# A nanobody against a GCN5-related N-acetyltransferase

Target, a GCN5-related N-acetyltransferase from Methanohalobium: MDSDIRIREATNVDLLSVRLLLSTCFLEMDDVAIDDFIVAETIDRTKIIGIAAEVNQNHPEIHTVAVHPNYRAKGIGSKLVRYILNRQPEQRERIYVHTVAPEFFNKLGFLRADEVYYRGYITMYYPLI

Starting nanobody (VHH): QVQLQESGGGLVQAGGSLRLSCAASGGTSSIYIVGWFRQAPGKEREFVAASRVSGGSTYYADSVRGRFTISRDNAKNTVYLEMNSLKPEDTAVYYCAASDIEAKRVDKPILWGFWGQGTQVTVSS

In silico complex, binder last:
Amino acid sequence: MDSDIRIREATNVDLLSVRLLLSTCFLEMDDVAIDDFIVAETIDRTKIIGIAAEVNQNHPEIHTVAVHPNYRAKGIGSKLVRYILNRQPEQRERIYVHTVAPEFFNKLGFLRADEVYYRGYITMYYPLI
Amino acid sequence: QVQLQESGGGLVQAGGSLRLSCAASGGTSSIYIVGWFRQAPGKEREFVAASRVSGGSTYYADSVRGRFTISRDNAKNTVYLEMNSLKPEDTAVYYCAASDIEAKRVDKPILWGFWGQGTQVTVSS
Repeated sequence: MDSDIRIREATNVDLLSVRLLLSTCFLEMDDVAIDDFIVAETIDRTKIIGIAAEVNQNHPEIHTVAVHPNYRAKGIGSKLVRYILNRQPEQRERIYVHTVAPEFFNKLGFLRADEVYYRGYITMYYPLI
Repeated sequence: QVQLQESGGGLVQAGGSLRLSCAASGGTSSIYIVGWFRQAPGKEREFVAASRVSGGSTYYADSVRGRFTISRDNAKNTVYLEMNSLKPEDTAVYYCAASDIEAKRVDKPILWGFWGQGTQVTVSS
């Protein structure tokens, strides 16, 4: 993939595109509002090919990271995560994720928070301080 | 995909000088920031210097300010780190890095998407 993607915050006009990408990835928009998303779009702004969400202001968590199947393995998922990390306020000590793909987040520097969690999900965090 | 290759590391006596080079290739038009980090044994990777591609703003860690200079040669797609007045505490593996986002805090390694393999700098007393 060339470097022709742009990351921005989602707005209400993106709702259909976000829902379609989630559906393509066999995911649902459970407990996440459109305003919680960022989107990766092609530079010509014709397609949304990646998304990620941040939820829970008191215990901040990266919720959904999804990349369109035709655009995977090109660093888009990691760029979405790095965008969320870059926007965190200076006093933020850490941010969390609950994932079935711990190796992806481990490569980004996330650490396991607990040894025991729900079936298939592992709690991880990134130490910002 | 951007690839970074460091060179110029070696052994130097305290008070000496050394120039590191980092050749960049592969899709470099999407890079916003280039820079250098270093990692001493048993320590975390720490920021050394950065230069924004647009505007040319430069940034330095306090421990190297006034002694190290970052510069770029756009024709060669090369980033340099000129290191003067070297001290034994400068001993580390030095990594070239580049970011494909406009990182607000250049000193955070997580915000840098591309890394070289590192070059050893050893400063003897």

The site centres on a target helix carrying K79, R82, Y83, L85 and N86. Around it lie helical L108, strand residue Y126, and loop residues M1, D2, S3, E90 and L128. Both chains are numbered sequentially, so nanobody positions follow no antibody scheme. All structures and outcomes here are computed, and none comes from a binding measurement.

The starting binder engages through CDR3. Its D100 lies against target K79 and forms a salt bridge with R82, while its I101 rests on K79, R82 and N86. Binder K104 makes a backbone hydrogen bond to N86, and binder R105 bonds to the backbone of Q88. Binder I110 covers target L85, L108 and Y126, and binder L111 sits on L85 and N86. Each design mutates the current lead, initially this sequence, and is compared with it.

## CDR3 along the target helix

The first design is S30->N/A103->T/K104->Y/G113->E, and its predicted binding is weaker than that of the starting sequence. Beforehand, binder K104 bonds to N86, while S30 in CDR1 and A103 and G113 in CDR3 only graze target S3, N86 and R82, respectively. The variant has no reliable pose, so no single mutation can be blamed.

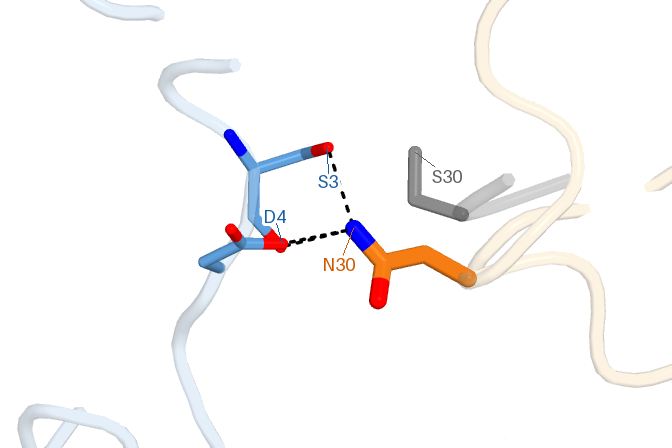
Binder S30->N is shown near target S3 and D4, with the old side chain gray, the new one orange and target residues blue. Only one of the repeated predictions is pictured each time, with dashes for its possible hydrogen bonds; some don't hold up in repeat predictions, and the text doesn't count them.

I110->V is expected to improve binding. Valine stays on target L85 and Y126 but gives up the contact with L108 in this model. It is still branched and hydrophobic, and being one carbon smaller may let it settle more easily on this patch, though the contacts alone do not explain the gain. This becomes the current lead.

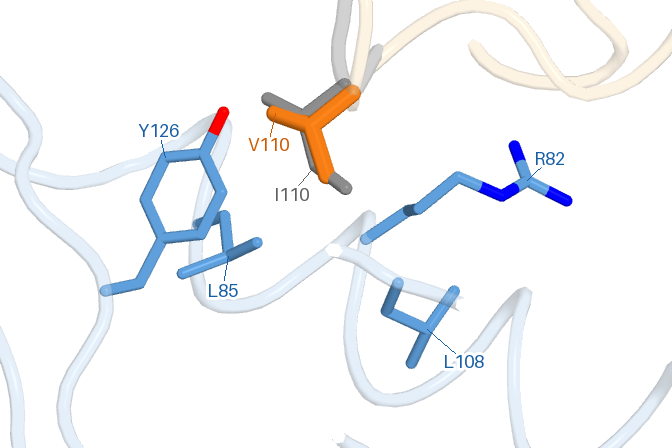
Binder I110->V is shown with target R82, L85, L108 and Y126.

With A103->P, the predicted affinity for the target stays about where it was. Proline, like alanine, only brushes target N86. The loop appears to tolerate its rigid ring without profiting from it, and the lead keeps alanine.

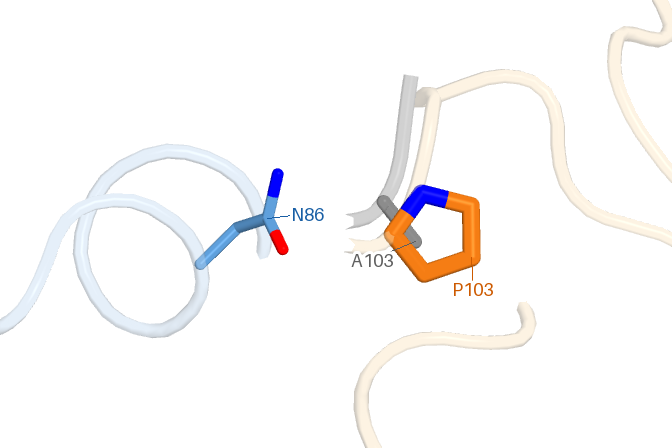
Binder A103->P is shown beside target N86.

Against the target, the A103->V variant performs better than the current lead in the prediction. Valine also makes only slight contact with N86, so no new interaction accounts for the result. Its branched side chain might favor a useful loop shape in a way that alanine and proline do not. V103 is carried forward with V110.

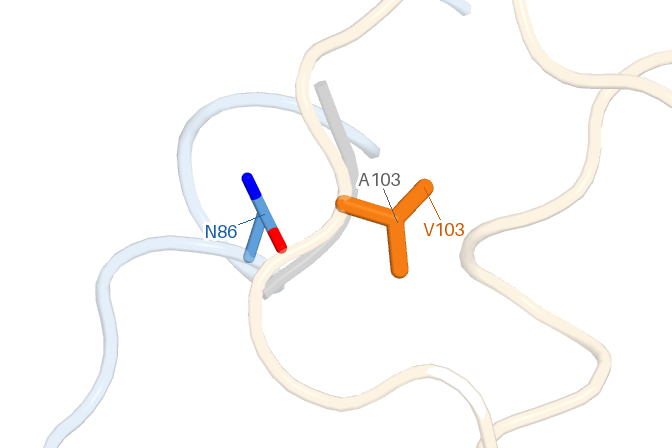
Binder A103->V is shown beside target N86.

For G113->F, modelled binding is far weaker than that of the current lead. Where glycine barely reaches target R82, phenylalanine presses on R82 and L85, and the pose shifts. Binder V110 gains a backbone hydrogen bond to Y126 and a contact with L128, but loses its packing on L85 and Y126. Binder L111 also leaves L85. The ring seems to wedge the loop off its hydrophobic seat, and the mutation is dropped.

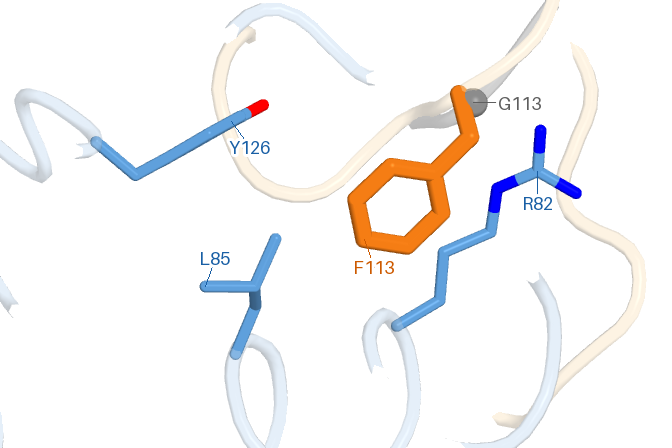
Binder G113->F is shown with target R82, L85 and Y126, with the old binder laid onto the new pose.

## Target L128 and the neighboring helix face

S30->Y/E102->D/K108->R/G113->A is expected to improve binding. The clearest change is at binder position 108: lysine only grazes target L128, whereas arginine lies against it and hydrogen bonds to its backbone. A guanidinium group suits that role, offering several donors and a flat face.

Binder D102 keeps the backbone hydrogen bond that glutamate makes to N86, A113 remains in light contact with R82, and position 30 has no consistent partner before or after. The gain belongs to the four mutations together, and all enter the current lead.

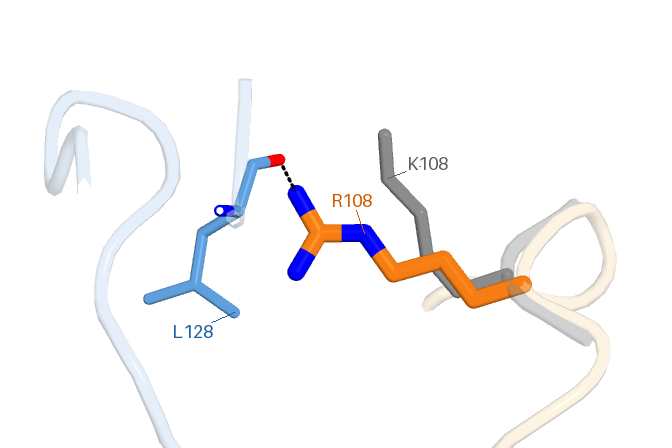
Binder K108->R is shown with target L128.

With R108->M, predicted affinity is essentially unchanged. Methionine cannot donate the hydrogen bond to target L128 and only skims L128 and Y126. However, binder R105 now bonds to the L128 backbone, and binder Y30 gains a backbone hydrogen bond to D4. These may compensate, and the tie cautions against crediting arginine alone for the previous gain. The lead retains R108.

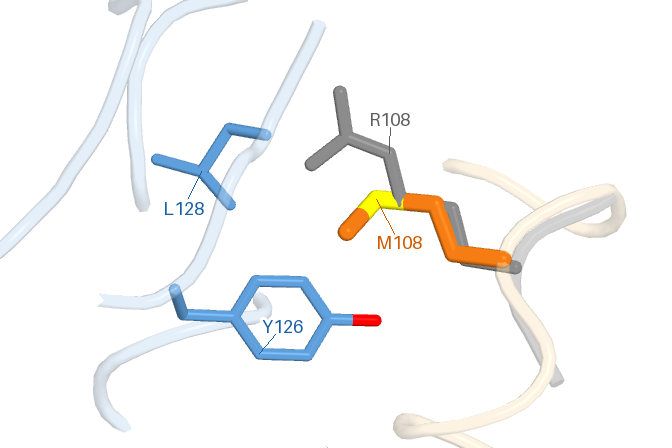
Binder R108->M is shown with target Y126 and L128.

The L111->F variant performs far worse than the current lead in the model. Phenylalanine sits on target L85 and N86 just as leucine does, but binder V110 loses its packing on L85 and binder R108 no longer rests on L128. The larger, rigid ring probably displaces its neighbors, which suggests that shape matters here as well as hydrophobicity. Leucine stays.

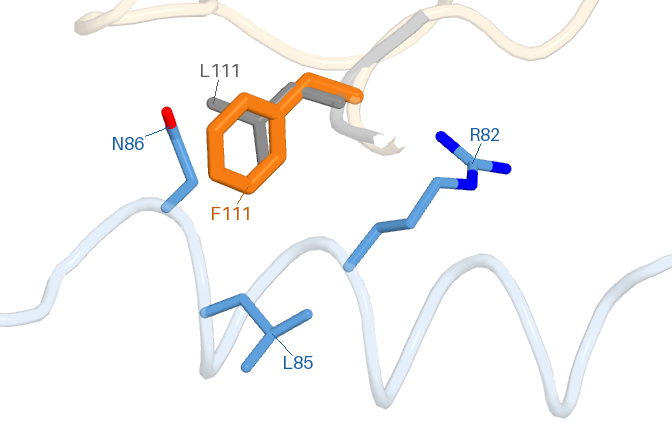
Binder L111->F is shown with target R82, L85 and N86.

Next comes T28->K/V103->H/R108->I/A113->K, whose computed binding is much weaker than the lead's. No dependable pose emerges. The design removes the arginine that bonds to target L128 and alters light contacts with D2 and S3 (binder T28), N86 (V103) and R82 (A113). A lysine next to R82 could add both bulk and charge repulsion, but its effect is not isolated.

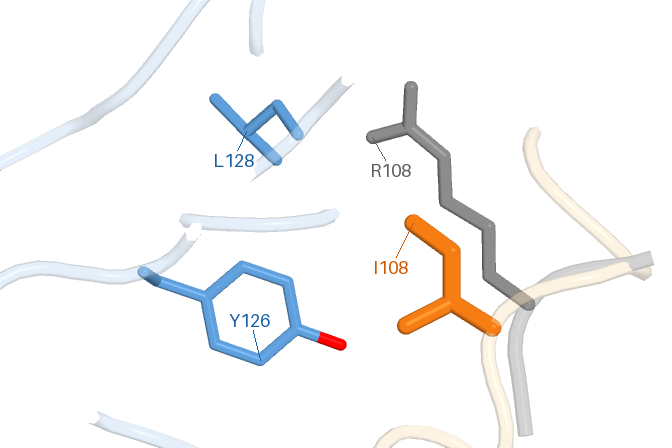
Binder R108->I is shown with target Y126 and L128.

Y30->A/D100->S/I101->V/R105->L is expected to weaken binding sharply, and the model cannot place it with confidence. Serine lacks the charge that binder D100 uses to pair with target R82, and valine offers less surface than I101 to K79, R82 and N86. These are plausible causes, since in the lead Y30 has no stable contact and R105 only brushes N86 and E90. The four changes cannot be separated, and none is kept.

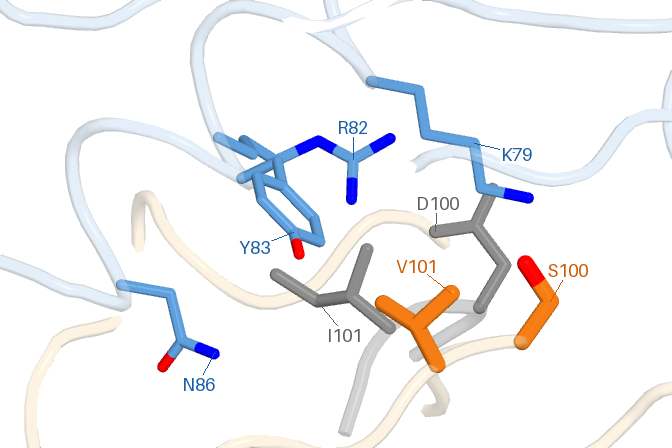
Binder I101->V and D100->S are shown with target K79, R82, Y83 and N86, with the variant laid onto the earlier design's pose.

## CDR1 and the target's N terminus

With S29->N, modelled affinity holds roughly level. The hydrogen bond from binder S29 to target D2 disappears, and asparagine only just reaches D4, while binder Y30 picks up a backbone hydrogen bond to D4. One polar contact with this acidic loop seems able to replace another. The lead is unchanged.

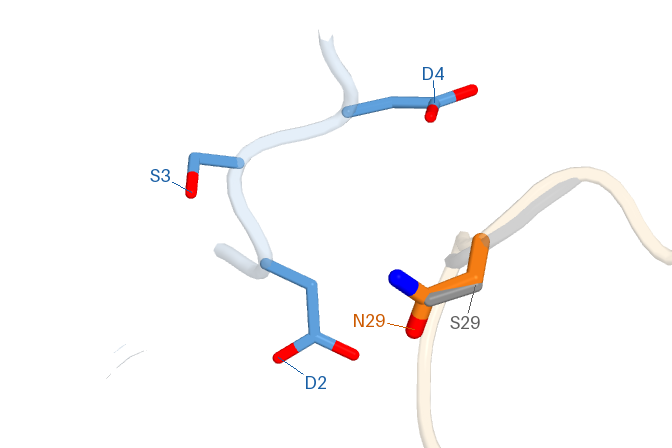
Binder S29->N is shown with target D2, S3 and D4.

The T28->Y variant is predicted to perform on par with the current lead. Threonine grazes target D2 and S3, and tyrosine grazes S3 and D4. This polar edge apparently has room for a ring but little for it to settle against, so T28 remains.

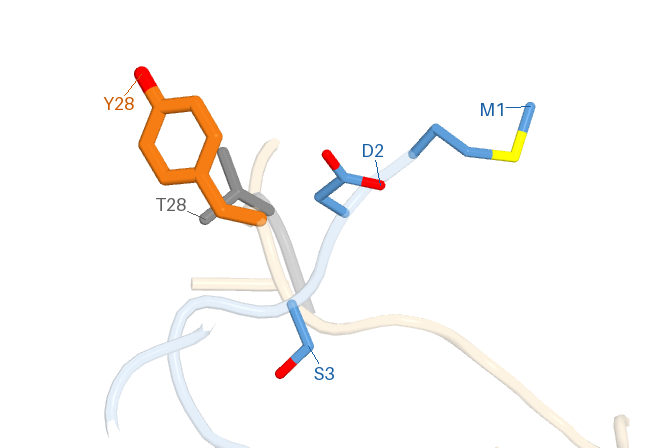
Binder T28->Y is shown with target M1, D2 and S3.

For T28->H/V103->L/R108->K/L111->T, predicted binding is far below the lead's. Binder H28 and L103 remain marginal, near target M1 to S3 and N86, respectively. Binder K108 loses the hydrogen bond and close packing with L128, and T111 keeps N86 but loses L85. A new contact between binder I101 and target Y83 does not rescue the design.

Because the lead tolerates methionine at 108, the small, polar threonine at 111 is a reasonable suspect, though it is not tested alone. The design is set aside.

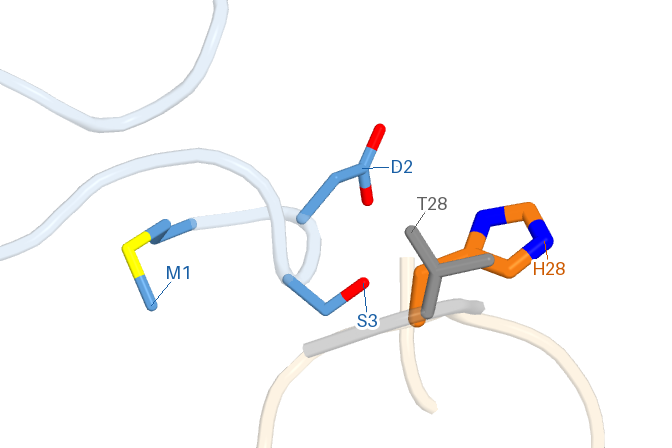
Binder T28->H is shown with target M1, D2 and S3.

## CDR3 around target N86, E90 and L85

R105->Y is expected to leave binding about as it is. In the lead, arginine only brushes target N86 and E90. Tyrosine rests on E90 and hydrogen bonds to the backbone of Q88 and E90, and binder Y30 again bonds to D4. The added contacts bring no predicted advantage, perhaps because exposed hydrogen bonds largely replace ones made with water. R105 is retained.

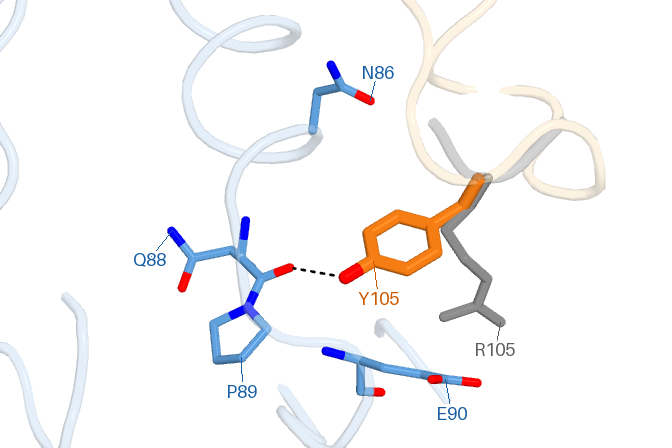
Binder R105->Y is shown with target N86, Q88, P89 and E90.

With D102->S/V103->N/K104->E/A113->W, predicted affinity falls steeply, and no convincing pose is found. In the lead, binder D102 and K104 make backbone hydrogen bonds to target N86, K104 also lies against it, and V103 grazes it. Changing all three could reshape that stretch of loop. Tryptophan near R82 may also repeat the crowding inferred for phenylalanine at 113. The lead stands.

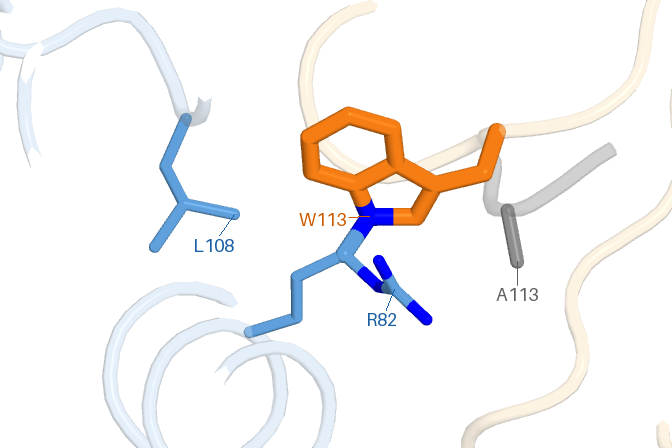
Binder A113->W is shown with target R82 and L108.

The S29->D/Y30->F/D102->G/R108->N variant fares far worse than the current lead in the prediction and has no trustworthy pose. Aspartate puts a negative charge where binder S29 bonds to acidic target D2. Glycine may loosen the backbone that bonds to N86, and asparagine lacks arginine's reach toward L128. Position 30, which loses a hydroxyl, has no regular partner in the lead. Any of these could contribute, and none is adopted.

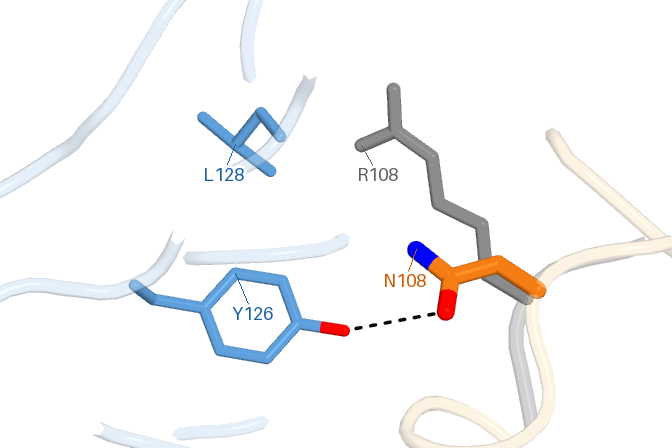
Binder R108->N is shown with target Y126 and L128.

For D100->E/I101->T/K104->L/V110->T, computed binding is much weaker than the lead's, again without a reliable pose. Glutamate keeps the charge that pairs with target R82 but lengthens its reach, and leucine replaces the lysine lying against N86. The threonines put hydroxyls into nonpolar packing positions: binder I101 on the helix, and V110, which in the lead covers L85, L108 and Y126. Burying those polar groups may be costly, although the mutations are only assessed together.

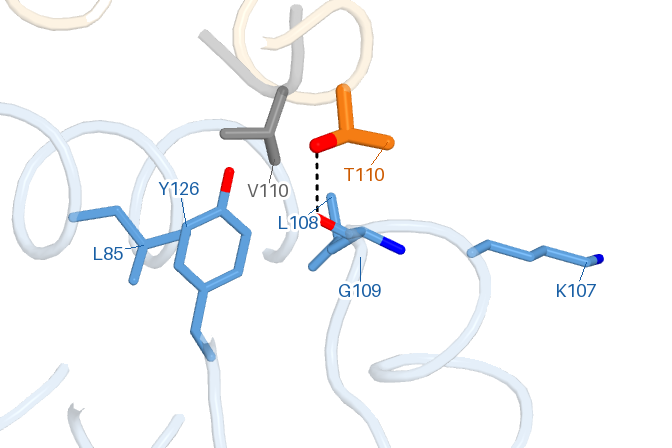
Binder V110->T is shown with target L85, K107, L108, G109 and Y126.

## The assembled interface

The best design carries S30->Y/E102->D/A103->V/K108->R/I110->V/G113->A. It is predicted to bind far better than the starting nanobody, and its interface is modelled with confidence.

Final sequence: QVQLQESGGGLVQAGGSLRLSCAASGGTSYIYIVGWFRQAPGKEREFVAASRVSGGSTYYADSVRGRFTISRDNAKNTVYLEMNSLKPEDTAVYYCAASDIDVKRVDRPVLWAFWGQGTQVTVSS

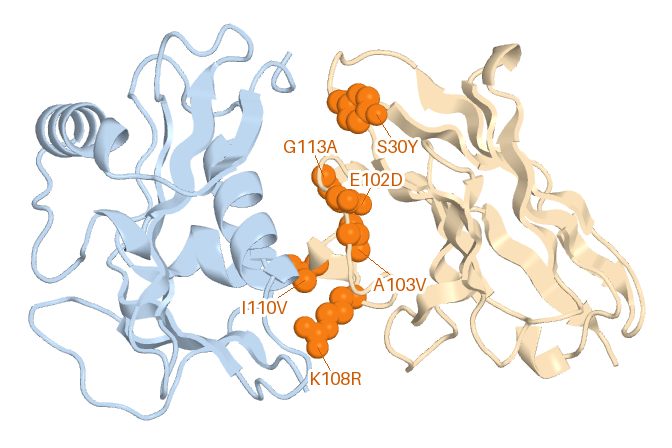
The whole final complex is shown with the target pale blue, the binder pale orange and side chains that differ from the start as orange spheres.

The predictions favor a CDR3 that fits closely along the target helix and covers the adjoining hydrophobic patch. Binder positions 110 and 111 want moderately sized aliphatic side chains: valine on target L85, L108 and Y126, and leucine on L85 and N86. The favored design also has aspartate at 100 to pair with R82, isoleucine at 101 against K79, R82 and N86, and backbone hydrogen bonds from 102 and 104 to N86. Those four positions are only changed in combinations, so their individual requirements are less certain.

Valine is preferred at binder 103 despite its slight contact. Arginine at 108 suits target L128, though methionine does about as well. Single substitutions at 28, 29 and 105 are tolerated without predicted gain.

The predictions argue most clearly against aromatic bulk at binder 111 or 113, where phenylalanine disturbs packing on target L85, and they favor keeping 113 as small as alanine or glycine. More tentatively, they discourage polar side chains at 101, 110 and 111, and loss of the negative charge at 100.